Client: What surface of the target does this binder cover?

Consultant: A patch of strands and adjoining loops on a cupin type-2 domain-containing protein from Halothiobacillus diazotrophicus, mixing hydrophobic side chains with charged and polar ones.

Client: The target sequence is MPDRQSYLNHRMEAETIDHGNGIIERCLMVPERHAITHCRLTELVIEPDRIANWPEGATDSERIWHVIDGAGLMTRDTDQFAIVPGDVIHIARGIAHQVHSRGQRPLQLLCVTCPTGDQPAAPSASSPN

My starting design, a 91-residue minibinder, is NNSSGDIRTVDEAVDFILKNVGEDADRLREAIKEAADDDSSVSRRELLEYVLVLVDAVKDDGMGEERLRLALSFFSREQLELIGEVADRMQ

Co-folded model of the target and the binder:
């Protein structure tokens, strides 16, 4: 029987990694436990006033952050800007980034991490037959 | 002029920032920097530096009223009152 847990999860039941310093990460859909194969979906929760930092970026991956709740001050490479719920940020492979959780509620980020290997050449357009 | 030491709501903070960015953003920036320089609390200085980033976003990066309101909606009452201290310096 297919295991529903390979394609259905809930943040309250997700495997959780405690990174310390008020930073936790929930494994929402990850290849090690779920049916997903081409990327990872995690949730970062950063307590007020805490800083999460990736000084070398993600070596072999790009990331998209989607702010779900809370507010923060993000630094992406050398660019610093405020982030609020609804913001979406692309972080290219190897780009240093950091976020400082601001305000009274934890900063909650949905994080998509996708490998950035070589891509096959795009198929040539061809007439449908 | 209203005493900005009475900033207690998100709406009041939004109105203060938008008005002063429109009238004299350089004056507003200086007041924020002075408040931060005078404050011995690291957390209060860091909040004021964050407010400065919000001011610059409104002035230079196209942050609209709705996004500013949303950012400030996560401030505690005490954090909103800190914006009121900035306003007091501008009087």
């Amino acid at each position: 029987m297919p295991d529903r847990q390979s394609y259905l999860n809930h943040r309250m039941e997700a495997e959780t990694i405690d990174h310390g310093n008020g930073i936790i990460e929930r494994c929402l859909m990850v290849p090690e436990r779920h049916a997903i194969t081409h990327c990872r979906l995690t949730e970062l929760v950063i307590e007020p006033d805490r800083i999460a930092n990736w000084p070398e970026g993600a070596t072999d991956s790009e990331r998209i952050w989607h702010v779900i709740d809370g507010a923060g001050l993000m630094t992406r490479d050398t660019d610093q800007f405020a982030i609020v719920p609804g913001d979406v940020i692309h972080i290219a492979r190897g780009i240093a980034h950091q976020v400082h959780s601001r305000g009274q509620r934890p900063l909650q980020l949905l994080c998509v991490t996708c490998p950035t290997g070589d891509q096959p050449a795009a198929p040539s357009a061809s007439s449908p037959n | 002029n209203n005493s900005s030491g009475d900033i207690r709501t998100v709406d009041e903070a939004v109105d203060f920032i938008l008005k002063n960015v429109g009238e004299d953003a350089d004056r507003l920036r200086e007041a924020i920097k002075e408040a931060a320089d005078d404050d011995s609390s690291v957390s209060r200085r860091e909040l004021l530096e964050y407010v400065l980033v919000l001011v610059d976003a409104v002035k230079d990066d196209g942050m609209g009223e709705e996004r500013l309101r949303l950012a400030l909606s996560f401030f505690s009452r005490e954090q909103l009152e800190l914006i009121g201290e900035v306003a007091d310096r501008m009087q």

How do they meet?

Consultant: The structures and binding changes here are all computed, not measured. On binder helix 3, E46 forms a salt bridge with target R102, while Y50 and V53 rest on target L73. On helix 4, R67 pairs with target D87, L70 covers target V84 and P85, and F74 lies against the target's loops. Each trial is compared with the parent, the best design so far.

Client: Does F74L bind the target better or worse than the parent?

Consultant: Worse; predicted binding drops. Binder F74 lies against target G70, A71, P85 and R105, and its backbone hydrogen bonds to that of target Q104. With leucine, no reliable pose emerges. A smaller, branched side chain probably cannot cover these loops as a flat ring does.

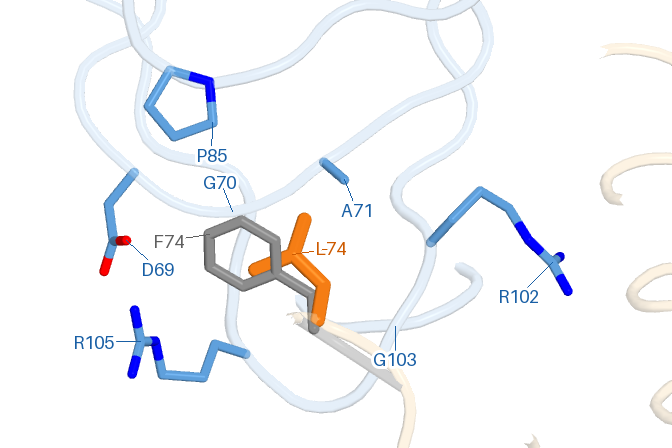
F74L overlaid on the parent's pose near target G70, A71, P85 and R105, with the old side chain gray, the new one orange and target residues blue. In every panel, a dashed line is a polar contact in that particular model; the text counts only contacts that most of the models share.

Client: What's the likely effect of S76L?

Consultant: Likely a loss in binding. S76 sits in a binder loop against target Q104, and the leucine variant has no dependable placement. This spot may favor a small side chain.

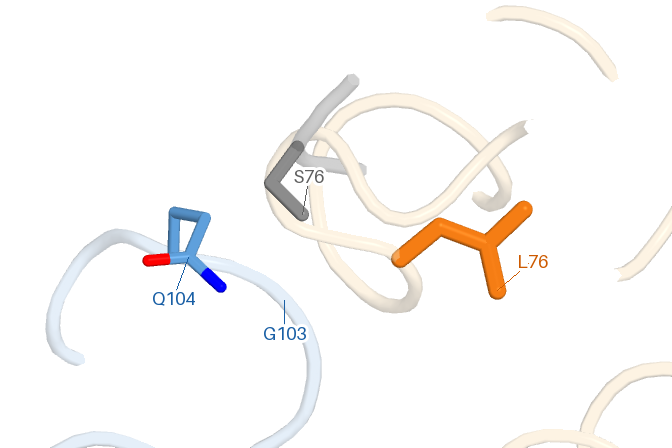
S76L overlaid on the parent's pose, beside target G103 and Q104.

Client: Where does Y50H+A71V belong: stronger binder, weaker binder or no change?

Consultant: Weaker binder, by prediction. Binder Y50 rests on target L73 and R102, while binder A71, on helix 4, only grazes target V84. The variant's pose is uncertain. Histidine offers a smaller, more polar ring, but this trial cannot separate the two changes.

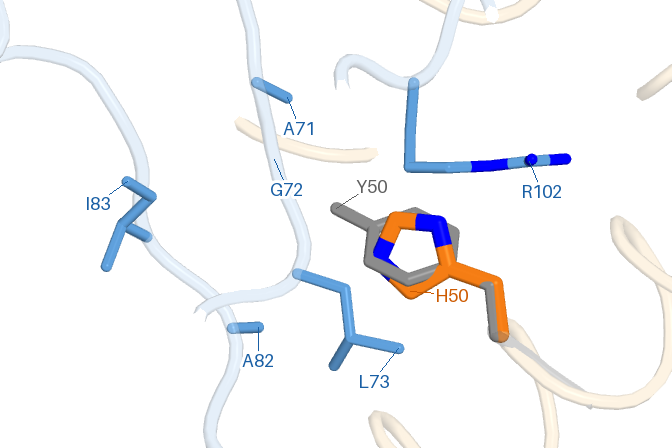
Y50H overlaid on the parent's pose, near target L73, A82 and R102.

Client: Is E46N+Q79Y a weaker or stronger partner for the target?

Consultant: Weaker, the prediction suggests. Asparagine lacks the charge that binder E46 uses to pair with target R102, and tyrosine adds bulk on helix 5, where Q79 brushes target Q104. No convincing complex forms, and either change could be responsible.

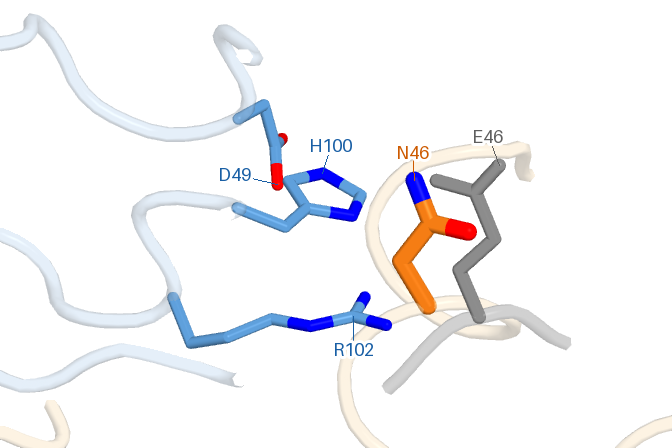
E46N with target D49, H100 and R102.

Client: Could you say whether V53F+R67Y is favorable for binding?

Consultant: No, it is predicted to be unfavorable. Binder V53 nestles against target L73 and F81, and binder R67 pairs with target D87. The variant enlarges the first and removes the charge of the second, leaving the pose unresolved and the blame unassigned.

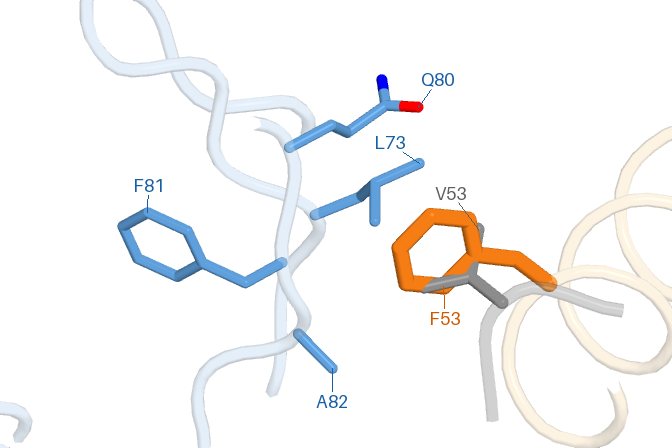
V53F with target L73, Q80, F81 and A82.

Client: Does V53Y damage the interface?

Consultant: Yes, binding likely suffers. This time position 53 changes alone, and again the binder finds no clear placement. I infer that the space against target L73 and F81 suits compact valine better than a large ring.

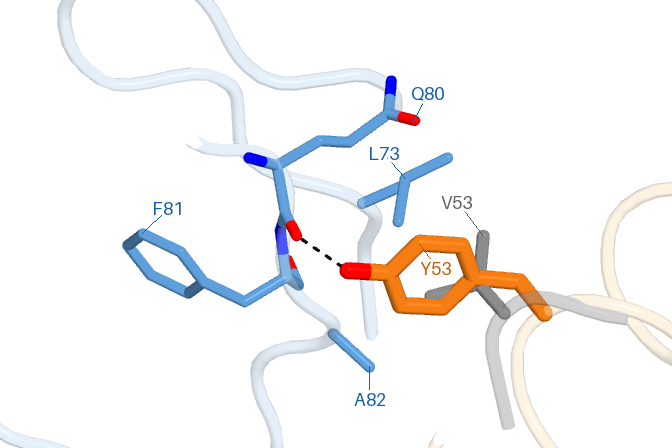
V53Y with target L73, Q80, F81 and A82.

Client: Does F74Y bind better or worse than the parent?

Consultant: Better; predicted binding improves. The ring keeps its contacts with target G70, A71, P85 and R105, and the backbone bond to target Q104 remains. Tyrosine also hydrogen bonds to target D69 and the backbone of G70. Its hydroxyl apparently finds polar partners without disturbing the packing. This variant becomes the parent.

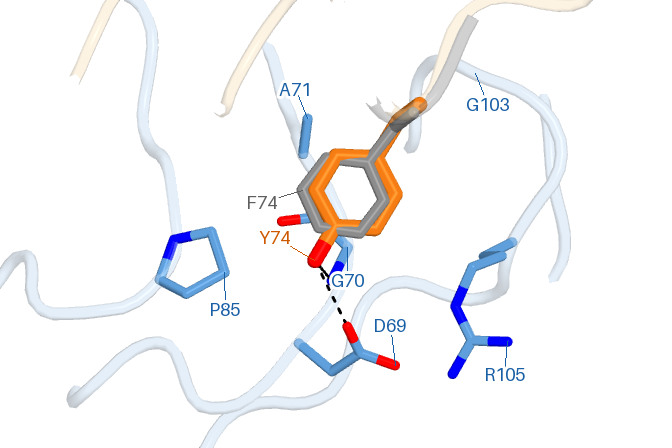
F74Y with target D69, G70, A71, P85 and R105.

Client: What should I expect from R67D?

Consultant: Likely a loss in binding. Binder R67 forms a salt bridge with target D87, and the aspartate variant yields no trustworthy pose. Replacing a long positive side chain with a short negative one removes that attraction and may introduce repulsion.

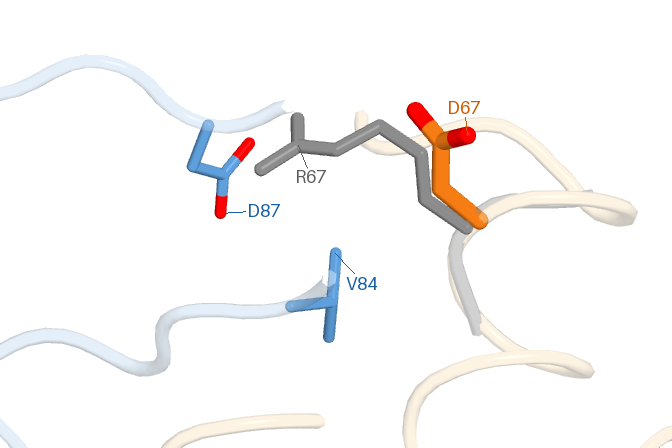
R67D overlaid on the parent's pose, near target V84 and D87.

Client: How would you sort A71I: stronger, weaker or no change?

Consultant: A weaker binder, as modelled. Binder A71 only skims the target's own A71 and V84. Isoleucine presses against V84, and binder Y50 gains contact with target G72. These contacts do not explain the loss; extra packing does not guarantee a better prediction.

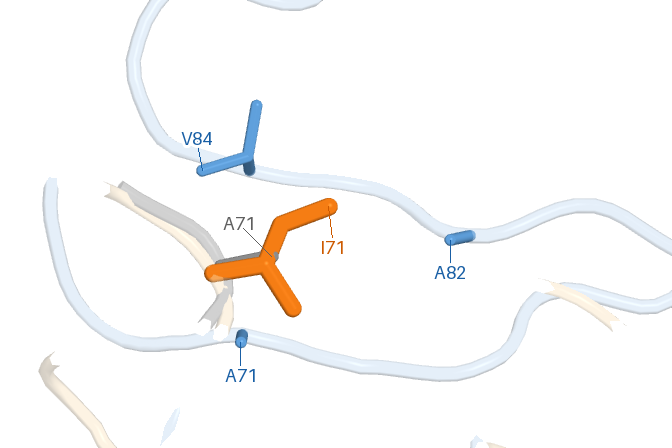
A71I on the binder, with target A71, A82 and V84.

Client: Is Y50M a weaker or stronger partner?

Consultant: Much weaker, the prediction indicates. Binder Y50 spans target L73 and R102, whereas methionine leaves the complex poorly defined. A flexible chain is probably a poor substitute for a broad ring that can lie against both leucine and arginine.

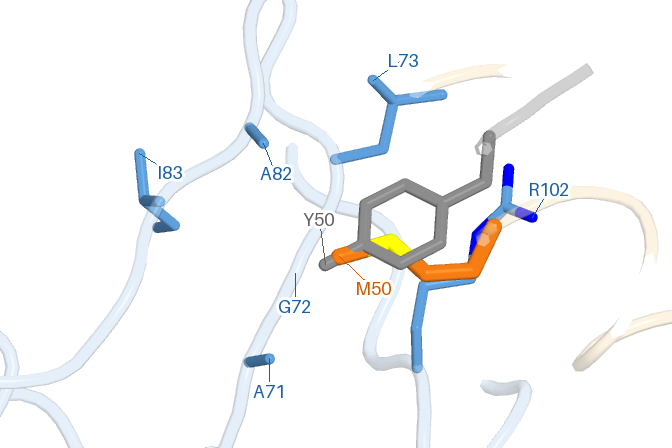
Y50M with target G72, L73, A82 and R102.

Client: Is L54K a favorable change?

Consultant: No, it is computed to be strongly unfavorable. Binder L54, on helix 3, hardly reaches target A82, yet with lysine no credible pose remains. That light contact explains little. The charge may be unwelcome near a hydrophobic surface, or leucine may support the binder's own fold.

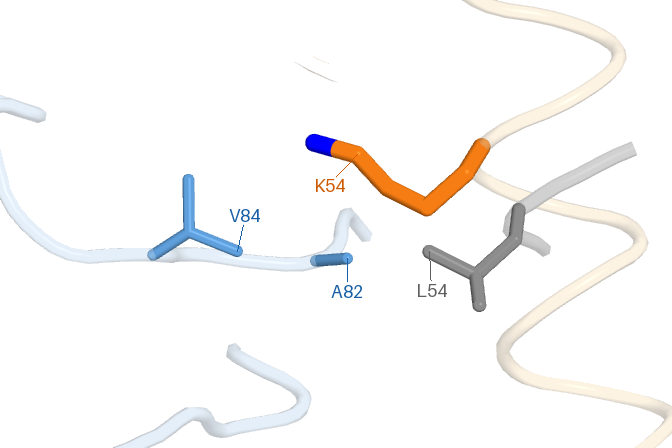
L54K with target A82 and V84.

Client: Would E46R harm the interface?

Consultant: Yes, binding likely suffers. In this parent, binder E46 makes only glancing contact with target H100 and R102, and the arginine variant cannot be placed with confidence. Even a loosely engaged acid plausibly suits the neighborhood of R102 better than another positive charge.

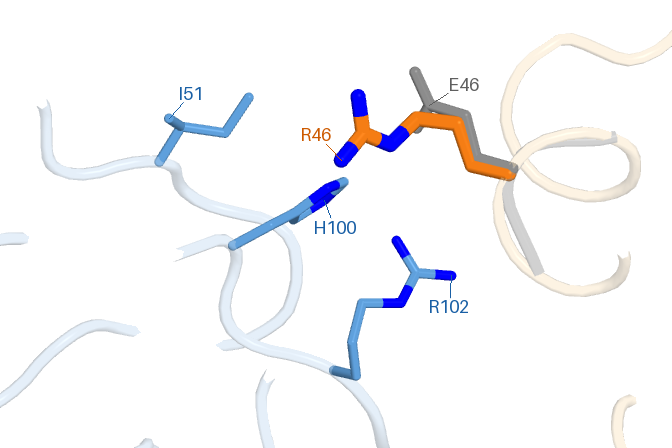
E46R overlaid on the parent's pose, near target H100 and R102.

Client: Does L47D+Y50F bind better or worse?

Consultant: Better; modelled binding improves. On binder helix 3, L47 scarcely meets target R102, but D47 forms a salt bridge with it. F50 keeps the ring's contacts with target L73 and R102 and adds G72 and A82. Both charge pairing and broader hydrophobic packing could contribute, so neither gets sole credit. Both changes join F74Y in the parent.

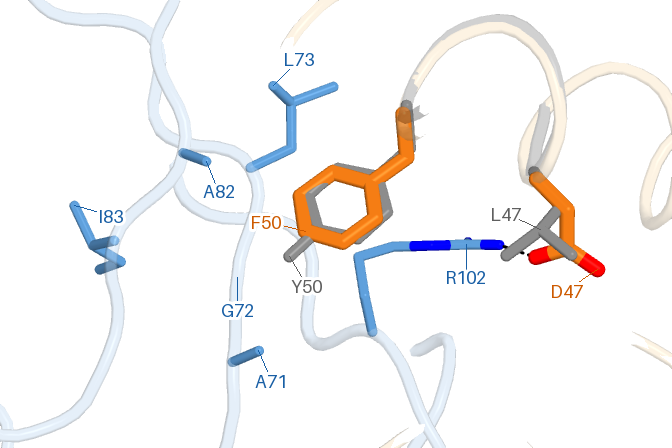
L47D+Y50F with target G72, L73, A82 and R102.

Client: What is E49F likely to do?

Consultant: Likely no real change. Binder E49, on helix 3, has no consistent contact with the target, while phenylalanine reaches target L73 and Q80. That added contact brings no predicted benefit, perhaps because it is peripheral. The parent keeps E49.

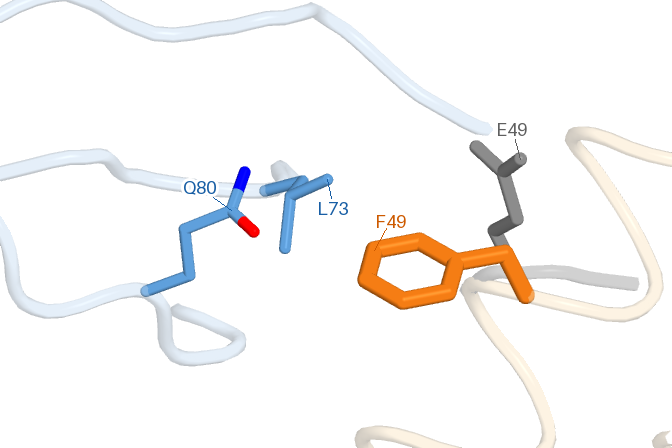
E49F with target L73 and Q80.

Client: Which bin does D47Q+V53M fall into: stronger, weaker or no change?

Consultant: A much weaker binder, by prediction. Glutamine gives up the charge pairing binder D47 with target R102, and methionine lengthens a side chain that fits against target L73, F81 and A82. The pose becomes unreliable, and either change, or both, could be the cause.

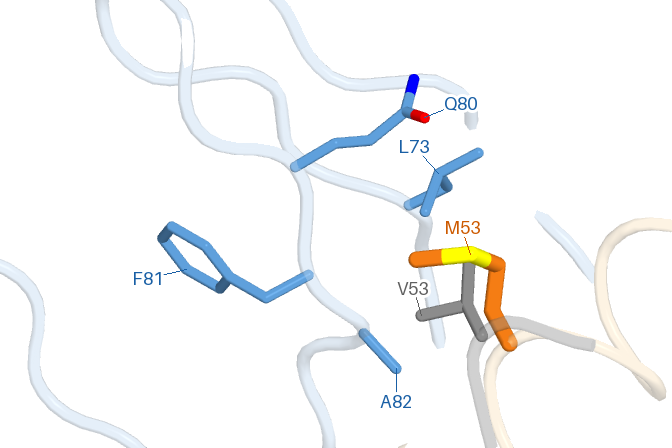
V53M with target L73, Q80, F81 and A82.

Client: Does S43K make a weaker or stronger partner?

Consultant: A much stronger one, in the prediction. Binder S43, on helix 3, just brushes target R102. Lysine reaches target D49, lying against it in a salt bridge, and binder Q79 gains a hydrogen bond to the backbone of target R102. These gains seem to outweigh bringing a positive charge near that arginine. S43K is carried into the parent.

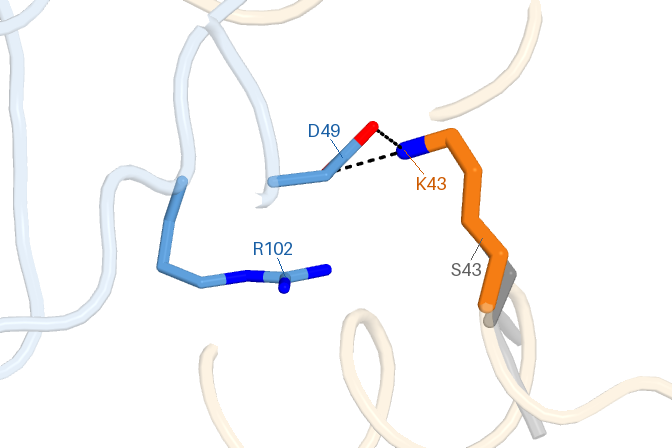
S43K with target D49 and R102.

Client: Could you say whether A71S+Y74F is favorable?

Consultant: No, it is predicted to be very unfavorable. At binder position 71, serine skims target A71 and V84 much as alanine does. F74 keeps most of the ring's packing but loses the contact and hydrogen bond with target D69. That fits the earlier gain from F74Y alone, though serine may add to the loss.

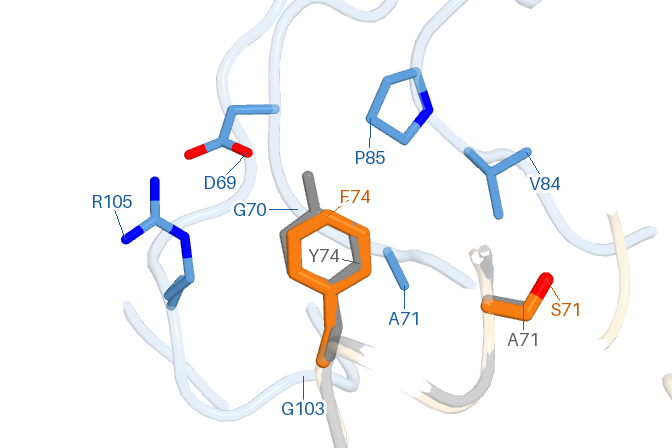
A71S+Y74F on the binder, with target D69, G70, V84, P85 and R105.

Client: Does S76Q damage the interface?

Consultant: Yes, binding likely suffers badly. Glutamine still rests on target Q104, as serine does, but binder Q79 loses its hydrogen bond to the backbone of target R102. Since leucine also fares poorly here, I suspect that larger side chains, polar or not, unsettle this binder loop.

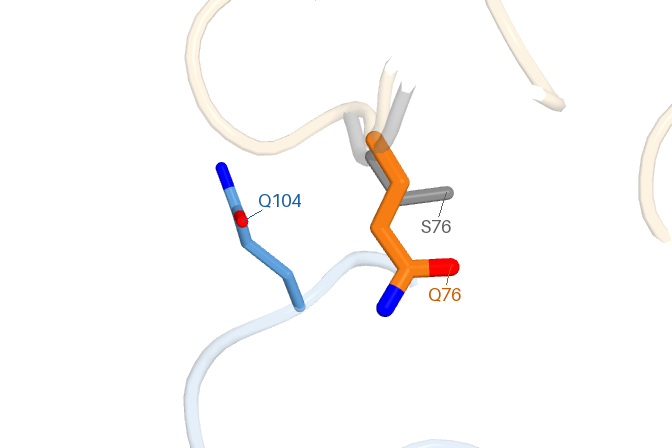
S76Q with target Q104.

Client: Does A71V bind better or worse than the parent?

Consultant: Neither; predicted binding is about the same. Valine makes firmer contact with target V84 than alanine does, but binder L70 loses its contact with target P85, so the effects may cancel. The parent keeps alanine. This also points toward histidine as the trouble in Y50H+A71V, although that trial has a different parent.

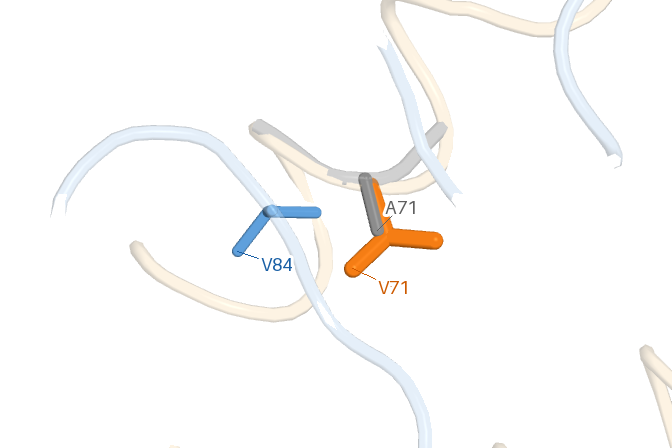
A71V on the binder, with target V84.

Client: Which design comes out best overall?

Consultant: The one carrying S43K+L47D+Y50F+F74Y. It is predicted to bind far better than the starting design, with a confidently modelled interface. Its sequence is NNSSGDIRTVDEAVDFILKNVGEDADRLREAIKEAADDDSSVKRREDLEFVLVLVDAVKDDGMGEERLRLALSYFSREQLELIGEVADRMQ

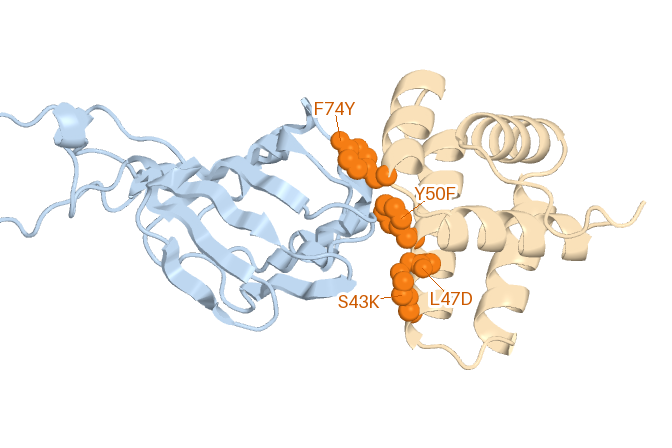
The whole final complex, with the target pale blue, the binder pale orange and side chains that differ from the start as orange spheres.

Client: So what does this target want from a binder?

Consultant: The predictions favor a hydrophobic center flanked by matched charges. In the center, they prefer an aromatic ring at binder position 50, with phenylalanine covering target G72, L73, A82 and R102, and compact valine at 53 against target L73, F81 and A82. Binder L70 covers target V84 and P85, though no trial tests it.

For charges, they favor lysine at binder 43 for target D49, acids at 46 and 47 for target R102, and arginine at 67 for target D87. Against the target's loops, they favor tyrosine at binder 74, whose ring packs while its hydroxyl reaches target D69, and small serine at 76 beside target Q104.

They argue against reversing the charge at binder 46 or 67, giving up the ring at 50 or 74, putting lysine at 54, or enlarging 53 or 76. Extra hydrophobic bulk at binder 49 or 71 adds contact without any predicted gain, and isoleucine at 71 is best avoided.